The target is toxin HicA from the Microgenomates group, possibly just one domain of it.

Target sequence: MTRLPSLKPRQILKILKKKGFKEVKQVGSHMHLYHPISRLRTSVPMHNKDLKRKTLASILRQANLRVEELRR

Starting nanobody, numbered sequentially along the chain: QVQLVESGGGSVQAGGSLRLSCAASGSTLPIFYMGWYRQAPGKQRELVAAIASGGSAYYADFVKGRFTISRDNAKNTVYLQMNSLKPEDTAVYYCKADLSDVVTYDDEYLYWGQGTQVTVSS

Here is the predicted structure of the unmutated complex.
């Protein structure tokens, strides 16, 4: 079992963009992202605190990313 | 009303190959997005590969280099060539089609196949 790291919103945004996601718009406190080929979408809360584990897991699931891809 | 029929699943030993097909019927219009998802027992469904009508392809990182998606637009058929199969590839593979040509889709335009079992033994 691989543990989820502690990440801030800007760190997961950088990873998502490296994986091909594009920022679409911010709605309230969330930045919405979209992958133009896979049609996957996810949203990231835009605050300066570490993401809660459940929130990070949801972002990864929606983006089709595994924990291993966060470290590479 | 679109119907998706998967075929090509089965059992192989690790290192083997399978080719999945998914034929869409009942649509008189092009299908803008077709893809393959998989779901192993006790796990959530995950995207394996997807292809747009123009041929641009997406692959999940865990299958890059081993799987190739292609489509025949005239037949509304998508194929998934699976090489170098591993036991962790064991799952039910589902075909998905999206008739929407826009960025945001709703479930009204999404169609799923019934699934085809792929089993890879060591």
């Amino acid at each position: 079992m691989t543990r989820l790291p502690s990440l801030k919103p800007r760190q997961i945004l950088k990873i998502l963009k490296k994986k091909g996601f594009k920022e679409v718009k911010q709605v309230g406190s969330h930045m919405h992202l979209y992958h133009p080929i896979s049609r996957l979408r996810t949203s990231v809360p835009m605050h300066n605190k570490d993401l809660k584990r459940k929130t990070l897991a949801s972002i990864l699931r929606q983006a089709n990313l595994r924990v291993e891809e966060l470290r590479r | 009303q679109v119907q998706l029929v998967e075929s090509g699943g089965g059992s192989v030993q690790a290192g083997g190959s399978l080719r999945l097909s998914c034929a869409a019927s009942g649509s008189t219009l092009p299908i803008f997005y077709m893809g393959w998802y998989r779901q192993a027992p006790g796990k959530q469904r995950e995207l394996v590969a997807a292809i747009a009508s123009g041929g641009s392809a997406y692959y999940a990182d865990f299958v890059k280099g081993r799987f190739t998606i292609s489509r025949d637009n005239a037949k509304n058929t998508v194929y998934l060539q699976m090489n170098s199969l591993k036991p962790e590839d064991t799952a039910v593979y589902y075909c998905k089609a999206d008739l929407s040509d826009v960025v945001t889709y709703d479930d009204e335009y999404l169609y799923w196949g019934q699934g085809t079992q792929v089993t890879v033994s060591s």

Every structure and every change in binding described here comes from computer prediction, and none has been measured in the lab.

The first trial is A50→Y + S100→I. The nanobody's A50, in CDR2, only grazes target I37 and S38, while S100, in CDR3, makes a backbone hydrogen bond to target R39. The pair is expected to hurt badly, and the starting design remains the incumbent. The variant has no reliable pose to read contacts from. A tyrosine may be too large for the space beside I37 and S38, or isoleucine may suit the charged R39 poorly, but the two effects can't be separated.

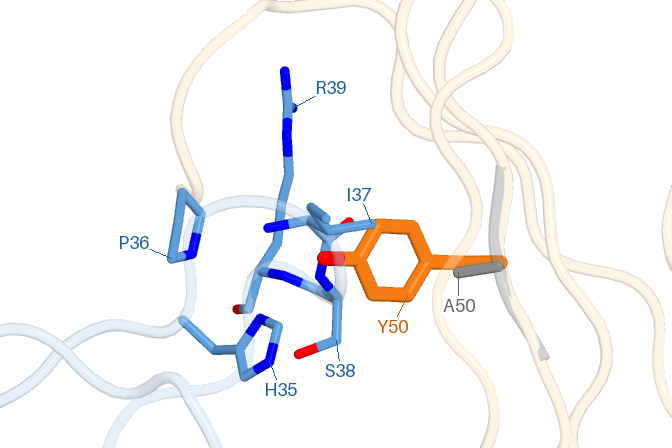
A50→Y near target I37, S38 and R39, with the variant overlaid on the earlier design's pose, the old side chain in gray, the new one in orange and target residues in blue. Each close-up shows one of several predicted models, with close polar atoms joined by dashes; some don't hold up in repeat predictions, and the text doesn't count them.

Trial 2 makes the swap S56→H, at a CDR2 serine that rests against target I37. It comes out behind in the prediction, again without a trustworthy pose. Possibly a ring fits less easily against the branched isoleucine than a small serine does.

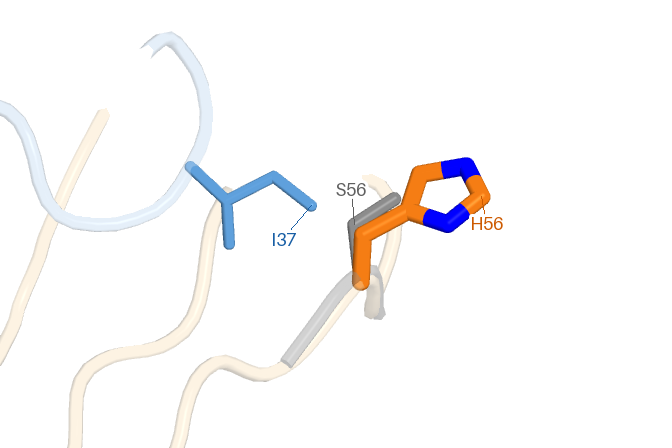
S56→H beside target I37.

Next is F32→Y in CDR1, where the phenylalanine just brushes target R39. This is predicted to be harmless, though no gain, and the incumbent stays. Tyrosine brushes R39 in the same way, so its added hydroxyl apparently finds nothing useful to do.

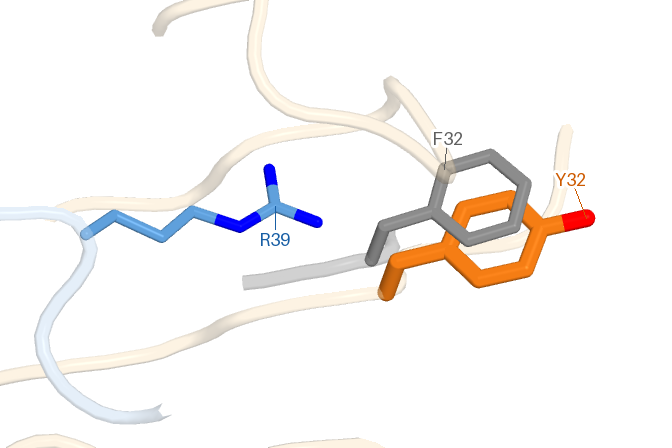
F32→Y with target R39.

Trial 4, D98→Y, replaces a CDR3 aspartate that forms a salt bridge with target R39. The prediction puts it about level with the incumbent, and it isn't kept. The tyrosine packs against R39 instead. Aromatic rings often associate well with arginine, so that contact may make up for the lost charge pair.

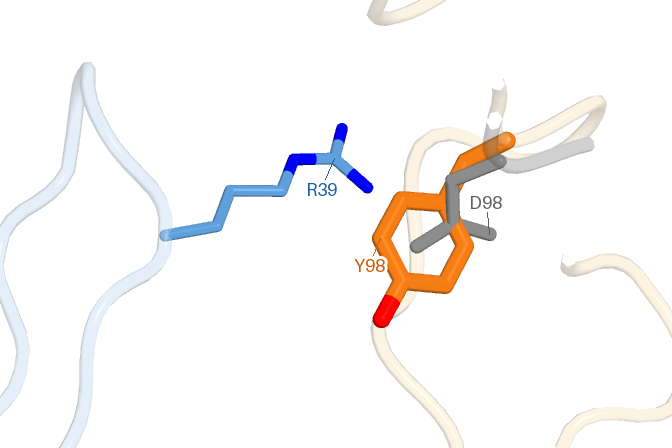
D98→Y with target R39.

Trial 5 revisits the phenylalanine that brushes target R39, this time with F32→M. The swap is expected to help, and the variant becomes the incumbent. Methionine makes no consistent contact with the target, so the contacts don't explain the gain. Since tyrosine changed little here, one guess is that trading a rigid ring for a flexible chain lets the nearby loops settle better.

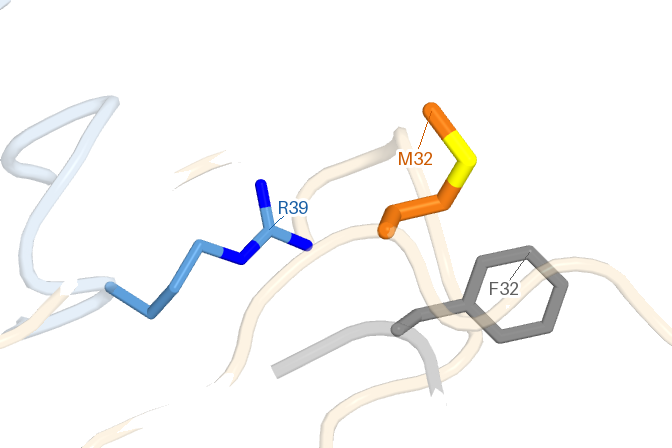
F32→M and target R39.

With M32 in place, trial 6 tests A50→T + T104→E. A50 lies lightly against target I37 and S38, and T104 in CDR3 has no steady partner on the target. The variant comes out far behind in the prediction. T50 packs against S38 and hydrogen bonds to its backbone, and E104 makes a backbone hydrogen bond to target R41. However, the nanobody's S56 loses its packing on I37, and its Y58 loses a hydrogen bond to target N64. The branched threonine may be nudging CDR2 out of position, although the glutamate could share the blame.

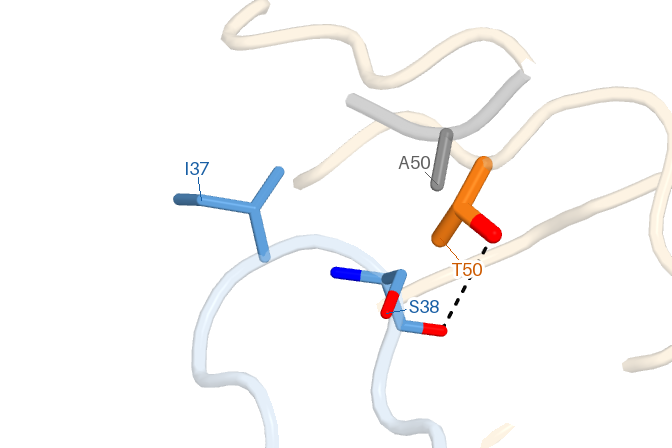
A50→T beside target I37 and S38.

Trial 7 combines A50→N + S56→F, changing both the alanine that grazes target I37 and S38 and the serine that packs on I37. This is predicted to be very harmful. N50 hydrogen bonds to the backbone of I37 and S38 and packs against S38, but F56 hardly reaches I37, and the bond from nanobody Y58 to target N64 disappears again. Every variant with a larger residue at 50 has fallen far behind, which suggests a tight space that new hydrogen bonds can't compensate for. Each carried a second swap, though, and a ring at 56 was already unfavorable alone.

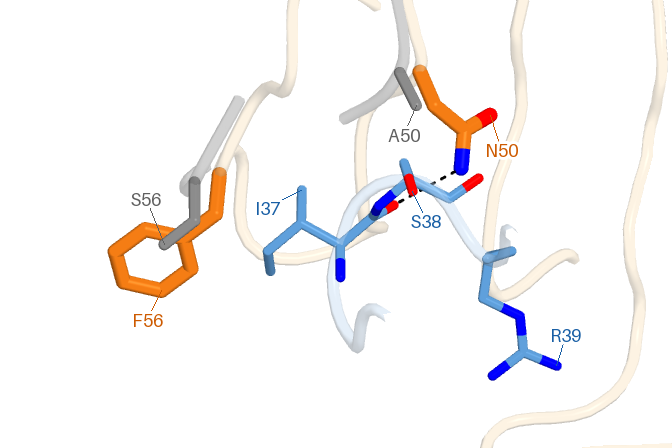
A50→N + S56→F with target I37, S38 and R39.

In trial 8 the swaps are A57→L + S100→N. In the incumbent, CDR2's A57 makes only glancing contact with target I37, as S100 does with target R39. Together they are expected to hurt. Leucine gets no better hold on I37, while N100 makes a backbone hydrogen bond to R39, and the nanobody's Y33 gains packing on target S38 and a bond to its backbone. Those added contacts don't account for a loss, and either swap could be responsible.

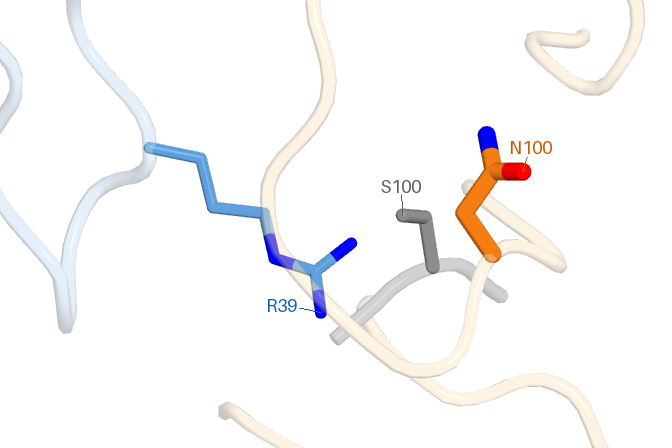
S100→N next to target R39.

Trial 9 is Y105→F, at a CDR3 tyrosine that only skims target R41. It comes out neither ahead nor behind in the prediction, so the incumbent stands. The phenylalanine packs against target H32 and R41 and makes a backbone hydrogen bond to R41. The hydroxyl seems dispensable, and the closer contact brings no evident benefit.

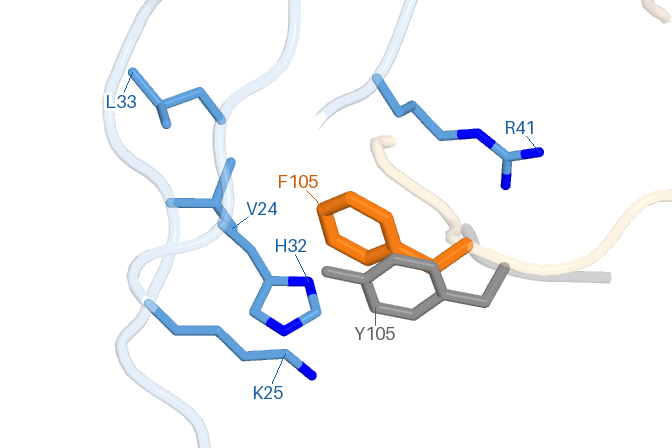
Y105→F with target V24, H32 and R41.

Trial 10 pairs Y58→H + Y105→P. Y58, in CDR2, packs against target H35, I37 and S38 and hydrogen bonds to target N64, while Y105 skims target R41. The pair is predicted to be helpful, and both swaps join M32 in the new incumbent. H58 keeps the packing and now hydrogen bonds to H35 instead of N64, and P105 still only skims R41. Around them, the nanobody's A50 settles against I37 and S38, and its L47 shifts its packing from S38 to N64. Its S56 comes away from I37, and its D61 loses a salt bridge to target R72.

The smaller ring at 58 may let CDR2 sit closer, and proline may steady CDR3, but neither swap is tested alone. The bond from position 58 to N64 is evidently not essential, so its loss in trials 6 and 7 may have been a symptom of poor fit.

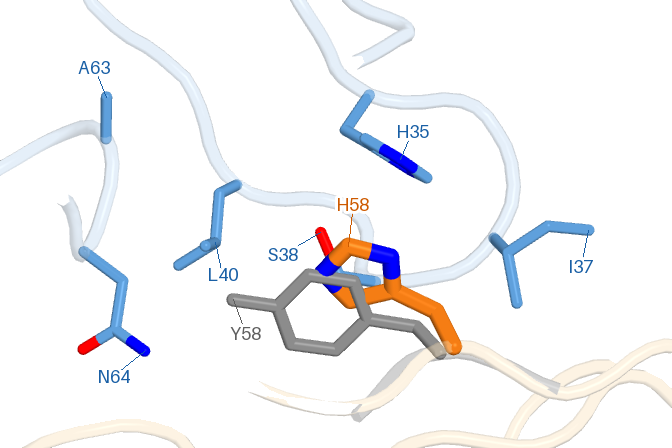
Y58→H among target H35, I37, S38 and N64.

Trial 11 tries S100→E, where the incumbent's serine hydrogen bonds to target R39. The prediction has it coming out behind. Glutamate looks like a natural partner for arginine, yet it makes only a backbone hydrogen bond to R39 and no salt bridge. Along with the variants carrying isoleucine and asparagine, this suggests that a small serine suits the position, though only glutamate is tested alone.

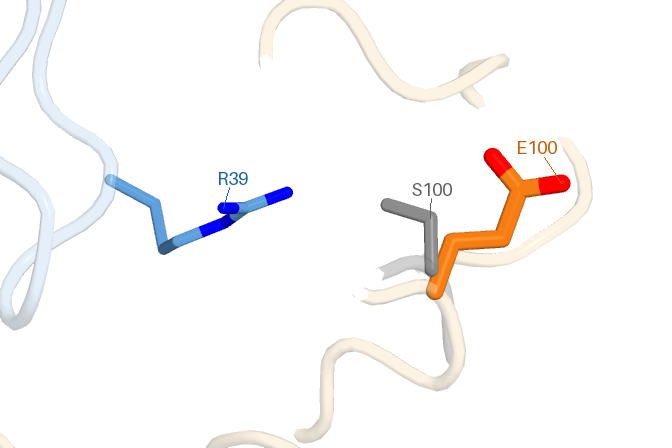
S100→E next to target R39.

The neighboring D101→N is trial 12, at an aspartate on the fringe of target R39. This swap is predicted to be harmless and is not carried forward. Asparagine is just as peripheral, so the negative charge here probably contributes little.

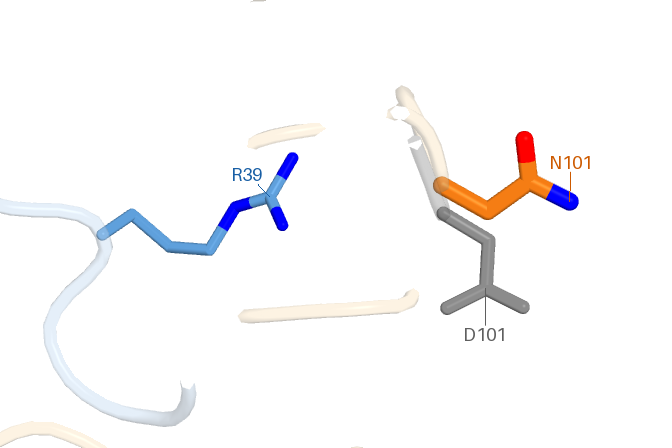
D101→N with target R39.

Trial 13 makes I51→L + A57→I, at CDR2 residues that each lightly touch target I37. The combination is expected to hurt a great deal. L51 has no steady contact with the target, and I57 remains marginal. The nanobody's Y33 and A50 both lose their packing on I37, and its L47 loses packing on target N64. Y33 and L47 pack on target S38 instead, with Y33 also bonding to its backbone. In nanobodies, residue 51 usually points into the fold, so even an isomer could reshape CDR2, though the extra bulk at 57 may matter too.

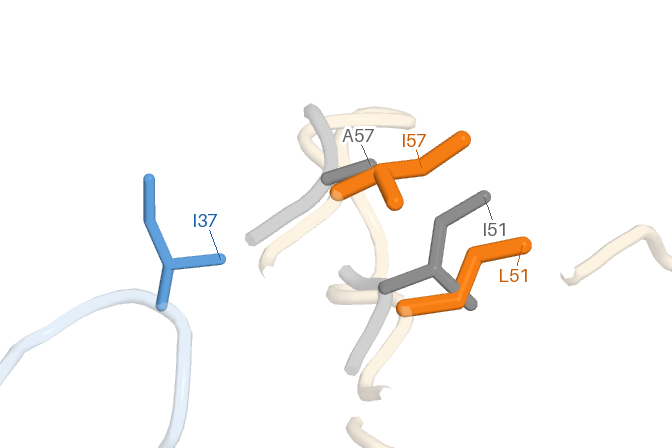
I51→L + A57→I near target I37.

Trial 14 is T104→F, at a threonine that now makes a backbone hydrogen bond to target R41. It is expected neither to help nor to hurt, and the incumbent is unchanged. The phenylalanine packs against target V24 and R41, and the hydrogen bond is gone. There seems to be room for a large side chain, with the packing roughly offsetting the lost bond.

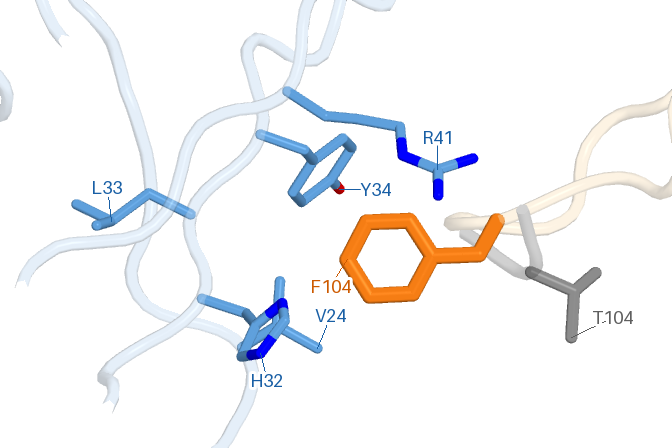
T104→F with target V24, Y34 and R41.

Trial 15 makes the single swap I51→Y, at the isoleucine that lightly touches target I37. It comes out far behind in the prediction. The tyrosine has no steady target contact, and the nanobody's A50 loses its packing on I37, which its A52 and S56 take up instead. Its D61 regains the salt bridge to target R72, without rescuing the result. With no second swap involved, this is better evidence that I51 matters, probably by holding CDR2 in shape.

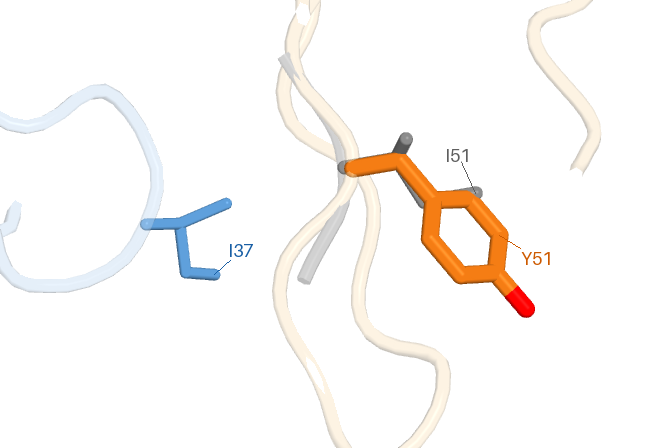
I51→Y near target I37.

Trial 16 combines Y33→H + I51→L. Y33, in CDR1, packs against target I37 and R39, and I51 grazes I37. The pair is predicted to be harmful. H33 keeps the packing on R39 and exchanges packing on I37 for a hydrogen bond to its backbone, while L51 loses steady contact. The nanobody's S56 picks up I37 and its S100 gains a backbone bond to R39, but its A50 comes off I37 and target S38, and its L47 stops packing on target N64. A50 has lost its hold on I37 in every variant altered at 51, which points toward the leucine and leaves the histidine's own effect unknown.

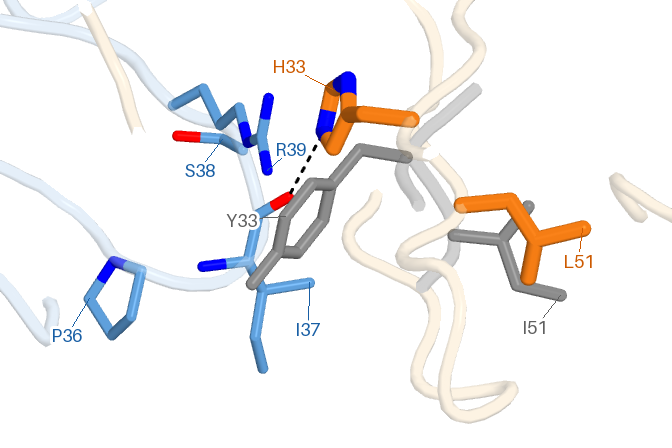
Y33→H + I51→L with target I37, S38 and R39.

Trial 17 tests T104→P, at the threonine with the backbone hydrogen bond to target R41. It comes out ahead in the prediction and becomes the incumbent. Proline gives up that bond and packs against target V24. The nanobody's P105 now packs on target Y34, its K96 hydrogen bonds to the backbone of target S38, and its S100 makes a backbone bond to target R39, while its H58 loses packing on S38. Phenylalanine also reached V24 without a gain, so the likelier explanation is that adjacent prolines stiffen CDR3 in a shape that fits.

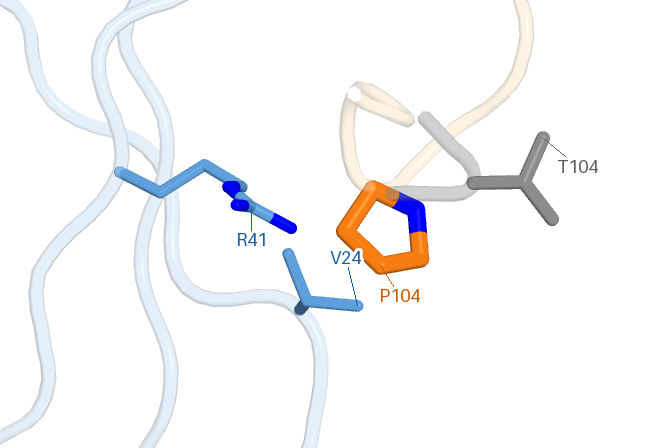
T104→P with target V24 and R41.

That makes the best design the starting nanobody with F32→M + Y58→H + T104→P + Y105→P. It comes out far ahead of the start in the prediction, with a confidently modelled interface.

Final sequence: QVQLVESGGGSVQAGGSLRLSCAASGSTLPIMYMGWYRQAPGKQRELVAAIASGGSAHYADFVKGRFTISRDNAKNTVYLQMNSLKPEDTAVYYCKADLSDVVPPDDEYLYWGQGTQVTVSS

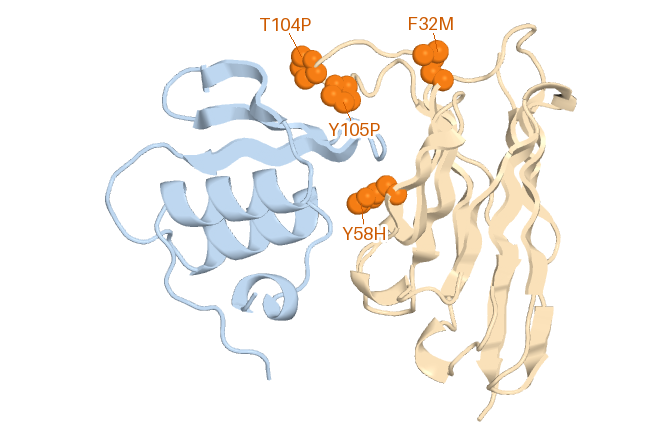
The whole final complex, with the target in pale blue, the nanobody in pale orange and the side chains that differ from the start as orange spheres.

For this target, the predictions favor a close fit around its H35 to R39 stretch. On the nanobody, that means a small alanine at 50 against I37 and S38, a tyrosine at 33 against I37 and R39, and isoleucine kept at 51, probably for support. Histidine at 58 offers packing and a hydrogen bond to H35, though its benefit is seen only together with P105. At the periphery, methionine at 32 is favored over an aromatic ring, for reasons the contacts don't reveal.

In CDR3, the predictions favor aspartate or tyrosine at 98 and serine at 100 facing target R39, followed by a hydrophobic, probably stiff segment of V103, P104 and P105 lying across target V24, Y34 and R41. The final model also includes nanobody K96 bonded to target S38 and nanobody D107 paired with target R41. The framework contributes too, with Q44, E46, L47 and F62 meeting the target's R61, R66, N64 and R66 respectively, but none of these positions is varied.

The predictions disfavor replacing I51, a ring at 56 and glutamate at 100. Larger residues at 50 or 57 also look best avoided, although they are only tested alongside other swaps. An extra hydrogen bond or salt bridge is a poor guide by itself, since several variants gain one and are still predicted to bind less well.